# A nanobody against an AB hydrolase-1 domain-containing protein

Our target is an AB hydrolase-1 domain-containing protein from the Terrabacteria group.

Target sequence: MRTVISKDGTPIAFDQSGQGPALILVAGALCSRLSWSGPELAKLLAPYFTVYNYDRRGRGDSGDTRPYAVMREIEDIEVLIDEAGGSAYLYGHSSGLLLLLKQP

Starting nanobody, numbered sequentially along the chain: QVQLQESGGGLVQAGGSLRLSCAASGSGVSIYITGWYRQAPGKEREQVAGISSDGGTSYADSVKGRFTISRDNDTVYLQMNSLKPEDTAVYYCAALALSLGGPLILRRYWGQGTQVTVSS

Every structure and binding effect here is a computed estimate that experiments would have to confirm.

## 1. Ser30→Arg + Ile105→Leu

We begin with two nanobody mutations. Ser30, in CDR1, hydrogen-bonds to target Gln103, while Ile105, in CDR3, rests against target Tyr89.

Together they are predicted to strengthen binding, so this variant becomes the parent sequence. Arg30 lies against target Leu101 and hydrogen-bonds to the backbone of Leu100, Leu101 and Lys102. Leu105 keeps target Tyr89 and adds Ala88, while framework Gln47 loses its hydrogen bond to target Lys7. Either mutation could explain the gain.

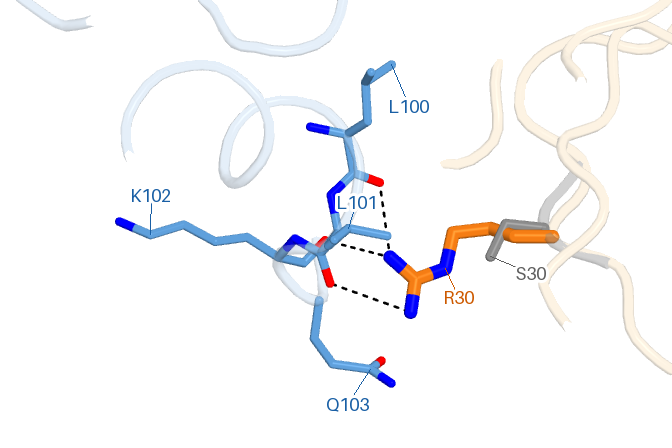
Ser30→Arg beside target residues Leu100 to Gln103, with the old side chain gray, the new one orange and the target blue. Only one of the repeated predictions is pictured each time, with dashes for its possible hydrogen bonds; only those that persist from model to model count as bonds in the text.

## 2. Leu96→Arg

Next comes Leu96 in CDR3, which leans on target Glu78.

The variant scores far below the parent sequence, and the model cannot place it reliably. Arginine beside glutamate sounds attractive, but that helix also carries hydrophobic residues, and the space may suit a compact, nonpolar side chain.

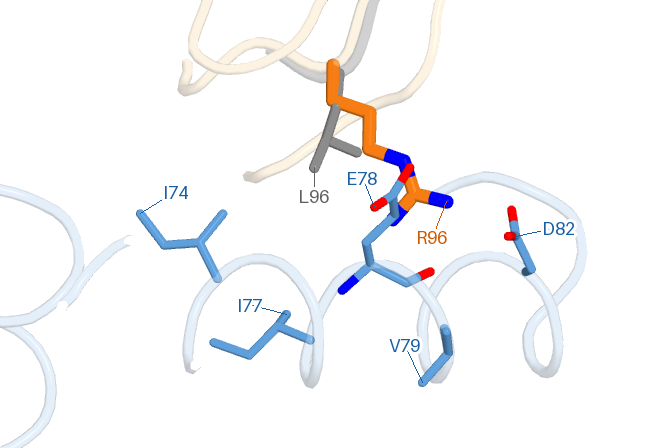
Leu96→Arg, overlaid on the parent's pose, near target Ile74, Ile77, Glu78 and Asp82.

## 3. Leu106→Phe

Leu106 in CDR3 nestles against target Ile77, Ile81 and Leu90, and its backbone hydrogen-bonds to that of Ala88.

Predicted binding is essentially unchanged, so we keep leucine. Phenylalanine preserves those contacts and also reaches target Ile74. This hydrophobic patch apparently has room for a ring without rewarding it.

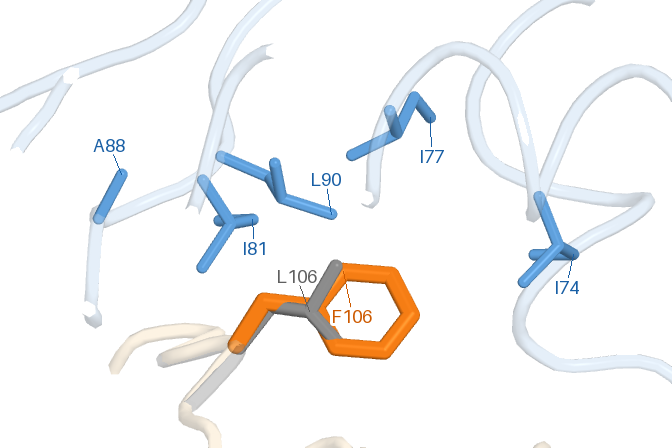
Leu106→Phe among target Ile74, Ile77, Ile81, Ala88 and Leu90.

## 4. Arg30→Tyr

Now we return to the nanobody's Arg30, which reaches the target backbone from Leu100 to Lys102.

Tyrosine makes a poorer predicted binder, and arginine stays. Tyr30 gives up those contacts to touch and hydrogen-bond with target Gln103. Perhaps a bulky, rigid ring fits awkwardly at the end of this helix.

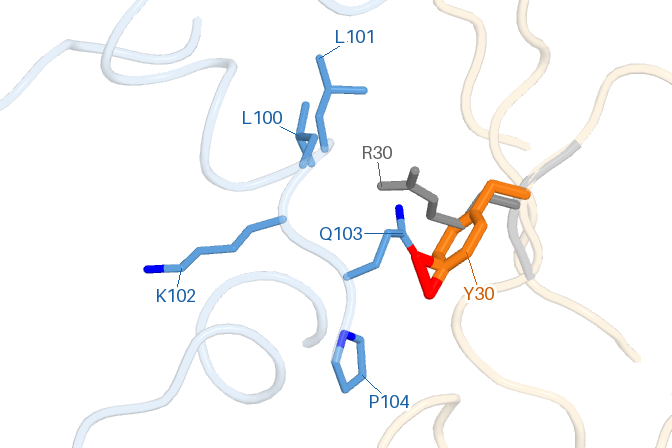
Arg30→Tyr alongside target residues Leu100 to Pro104.

## 5. Ile33→Lys

Ile33, also in CDR1, sits against target Met71.

By the model, this variant is more likely to bind, and we carry it forward. Lys33 keeps the Met71 contact and forms a salt bridge with target Glu78, which probably outweighs having target Lys7 nearby. Elsewhere in the nanobody, Gln47 regains its bond to Lys7, and Arg30 loses its bond to target Leu100.

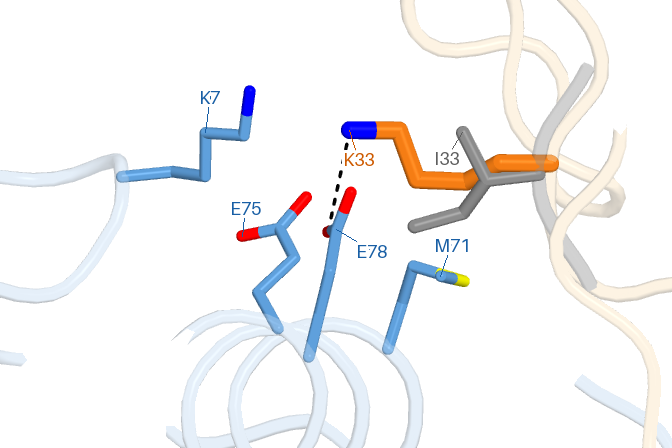
Ile33→Lys with target Lys7, Met71, Glu75 and Glu78.

## 6. Leu100→Phe

The nanobody has its own Leu100, in CDR3, and it only grazes target Leu101.

The variant scores level with the parent sequence, which we retain. Phenylalanine finds no lasting contact, so the extra bulk presumably has nothing to work with.

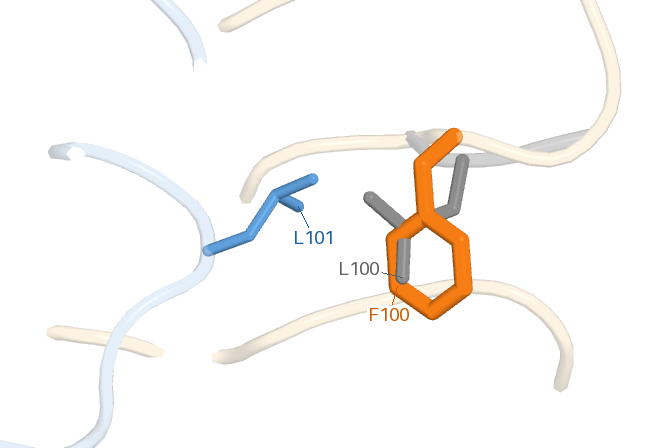
Nanobody Leu100→Phe near target Leu101.

## 7. Arg30→Val + Tyr32→Leu

Here two CDR1 residues change. Arg30 touches target Leu101 and bonds to its backbone. Tyr32 lies against target Ile74 and bonds to the backbone of target Leu100.

The pair is predicted to weaken binding and is set aside. Val30 still touches target Leu101 and Leu32 touches target Leu100, but neither side chain can hydrogen-bond. Other contacts shift too: nanobody Tyr37 gains a bond to target Glu78, while nanobody Asp54 leaves Met71. The lost backbone bonds may matter, though we cannot separate the mutations.

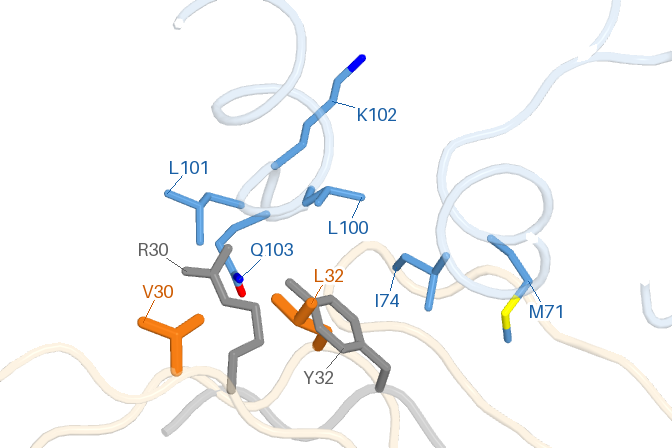
Arg30→Val + Tyr32→Leu near target Met71, Ile74, Leu100 and Leu101.

## 8. Lys33→Ile + Asp54→Thr

The nanobody's Lys33 pairs with target Glu78 and touches Met71. Asp54, in CDR2, also touches Met71.

This variant is far less likely to bind, by the model, and has no dependable placement, so we drop it. Isoleucine removes the salt bridge, but notice that variant 1 had Ile33 and still docked. Thr54 is the only difference between them, which implicates it, although the contacts don't explain why.

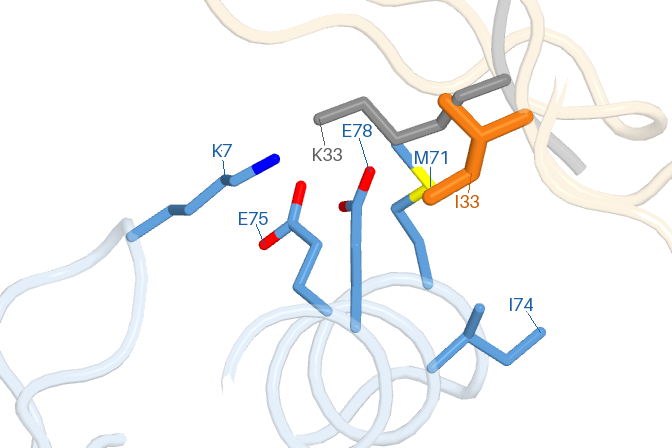
Lys33→Ile with target Lys7, Met71, Ile74, Glu75 and Glu78.

## 9. Lys33→Met + Leu106→Gln

Again we start from the nanobody's Lys33, bridged to target Glu78, and from Leu106, seated on target Ile77, Ile81 and Leu90.

The result is a much poorer predicted binder with no clear binding mode, and the parent sequence stands. Methionine cannot form the salt bridge, and glutamine brings a polar amide to a greasy patch. Either or both could be responsible.

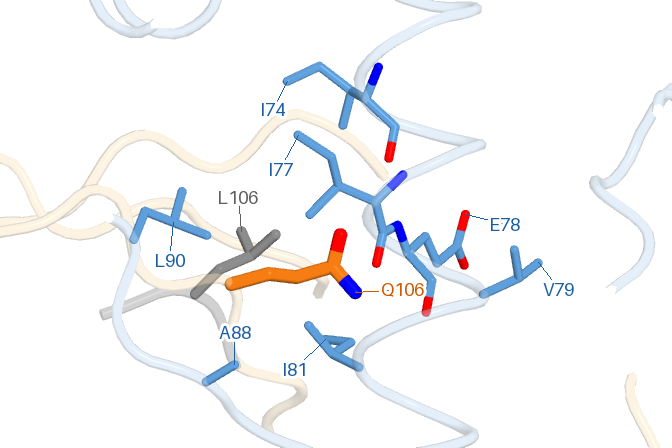
Leu106→Gln, overlaid on the parent's pose, near target Ile77, Ile81, Ala88 and Leu90.

## 10. Ser52→Ala

Ser52 in CDR2 is another neighbor of target Met71.

The prediction hardly moves, and serine stays. Alanine makes the same contact, suggesting that the hydroxyl contributes little.

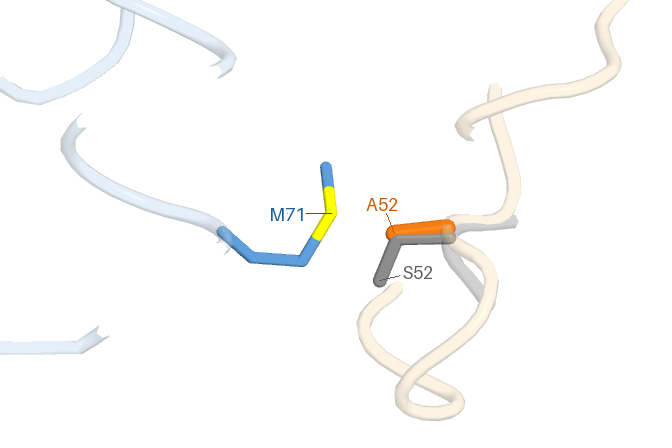
Ser52→Ala beside target Met71.

## 11. Leu100→Ala

Back in CDR3, we shrink the nanobody's Leu100, with its glancing contact on target Leu101.

Predicted binding is about the same, so leucine remains. Alanine has no persistent target contact. With larger and smaller side chains both tolerated, this position looks peripheral.

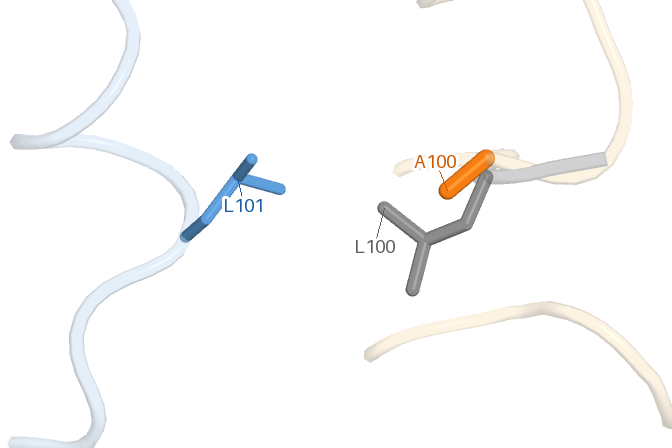
Nanobody Leu100→Ala near target Leu101.

## 12. Lys33→Tyr

This time the nanobody's Lys33 changes alone. It touches target Met71 and pairs with Glu78, close to the positive Lys7.

Tyrosine scores below the parent sequence and is not kept. It touches and hydrogen-bonds to target Lys7, but loses Met71 and Glu78. Relieving the like-charge encounter apparently cannot repay those losses.

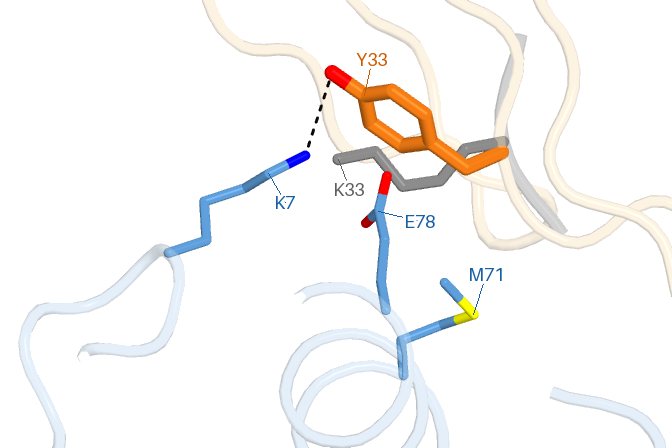
Lys33→Tyr with target Lys7, Met71 and Glu78.

## 13. Arg30→Trp + Arg107→Asp

Two nanobody arginines change together: Arg30, bonded to the backbone of target Leu101, and Arg107 in CDR3, which lies against target Ser87.

The combination is predicted to weaken binding sharply, leaving no trustworthy complex, and we discard it. Tryptophan may fit badly, as tyrosine seemed to. Aspartate may be repelled by a surface carrying target Glu78 and Asp82. We cannot apportion the blame.

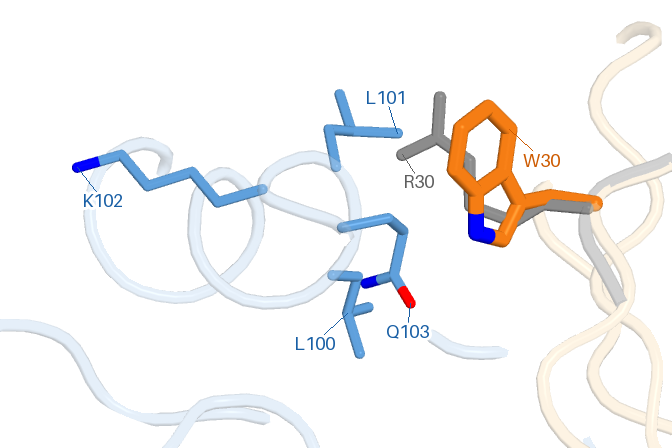
Arg30→Trp beside target residues Leu100 to Gln103.

## 14. Leu96→Asn

We revisit the nanobody's Leu96, against target Glu78, with a side chain of similar size.

By the model, binding becomes far less likely and the placement is uncertain, so leucine stays. A long charged residue and a compact polar one have now both fared badly, which points to hydrophobic character as the requirement, whether for contact or for the shape of CDR3.

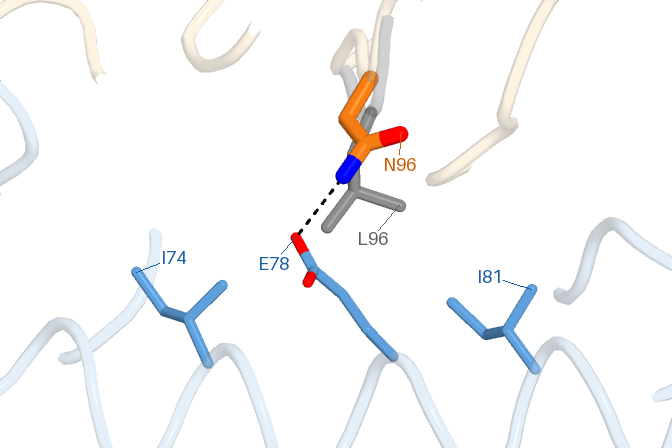
Leu96→Asn near target Ile74, Glu78 and Ile81.

## 15. Ser58→Arg

Ser58 in CDR2 makes no consistent contact with the target.

Arginine gives a better predicted binder and becomes part of the parent sequence. It reaches across to lie against target Lys7 and form a salt bridge with Glu75, which nanobody Lys33 now engages as well. Like charges sit nearby, target Arg72 by nanobody Arg58 and target Lys7 by nanobody Arg108, but the new pairings probably outweigh them.

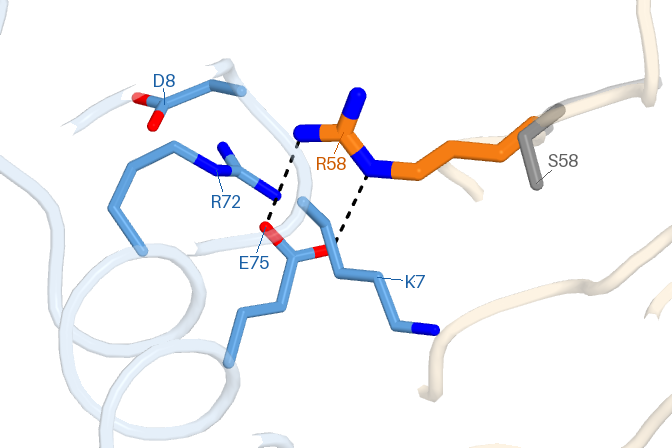
Ser58→Arg with target Lys7, Asp8, Arg72 and Glu75.

## 16. Arg30→Thr

The nanobody's Arg30 still touches target Leu101 and bonds to its backbone.

Threonine scores about even with the parent sequence, so arginine is retained. Thr30 merely brushes target Gln103. Arginine's contacts therefore seem dispensable, and tyrosine's penalty more likely came from its ring than from losing them.

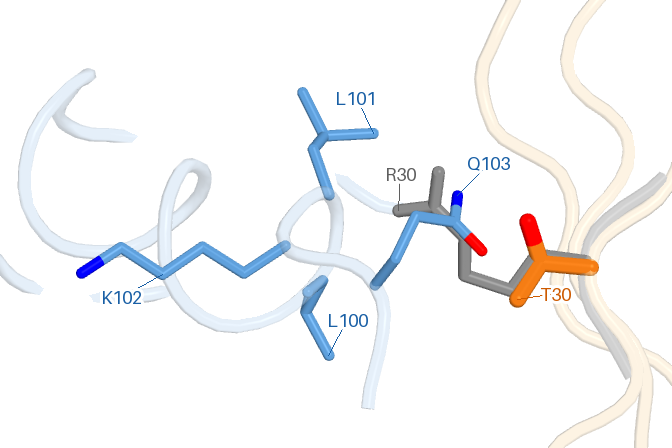
Arg30→Thr beside target residues Leu100 to Gln103.

## What this target wants

The best design is variant 15, carrying Ser30→Arg + Ile33→Lys + Ser58→Arg + Ile105→Leu. It scores far above the starting nanobody, and its modelled interface is confident.

Final sequence: QVQLQESGGGLVQAGGSLRLSCAASGSGVRIYKTGWYRQAPGKEREQVAGISSDGGTRYADSVKGRFTISRDNDTVYLQMNSLKPEDTAVYYCAALALSLGGPLLLRRYWGQGTQVTVSS

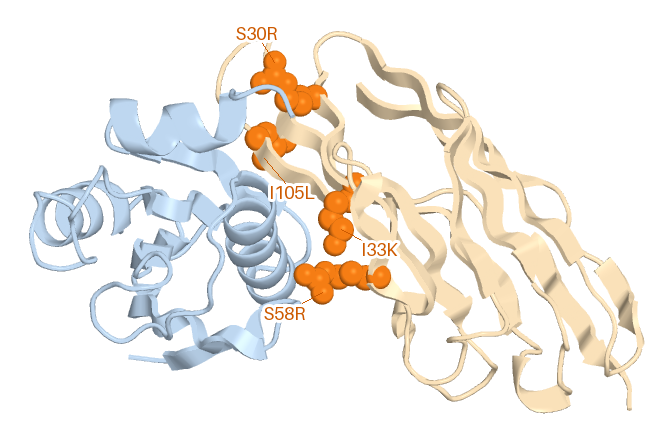
The final complex, with the target pale blue, the nanobody pale orange and the mutated side chains as orange spheres.

So what do the predictions favor? First, a CDR3 that runs along the target's strand, with nanobody residues 104, 106 and 108 making backbone hydrogen bonds to target Leu90, Ala88 and Gly86. Position 106 suits leucine or phenylalanine against target Ile77, Ile81 and Leu90. Position 96 favors leucine against target Glu78 and Ile81, while nanobody Pro103 and Leu105 cover target Tyr89.

Second, they favor long, positive side chains facing the acidic helix. Nanobody Lys33 pairs with target Glu75 and Glu78, and Arg58 with Glu75, and each improved the prediction on its own. Arg108, never varied, pairs with target Glu78 and Asp82.

They argue against polar or charged residues at nanobody position 96, tyrosine at 30 or 33, and threonine at 54. Replacing Tyr32, putting glutamine at 106 or reversing the charge at 107 is suspect, but was only tested in combination. Positions 52 and 100 tolerate the changes tried, and position 30 takes threonine about as well as arginine.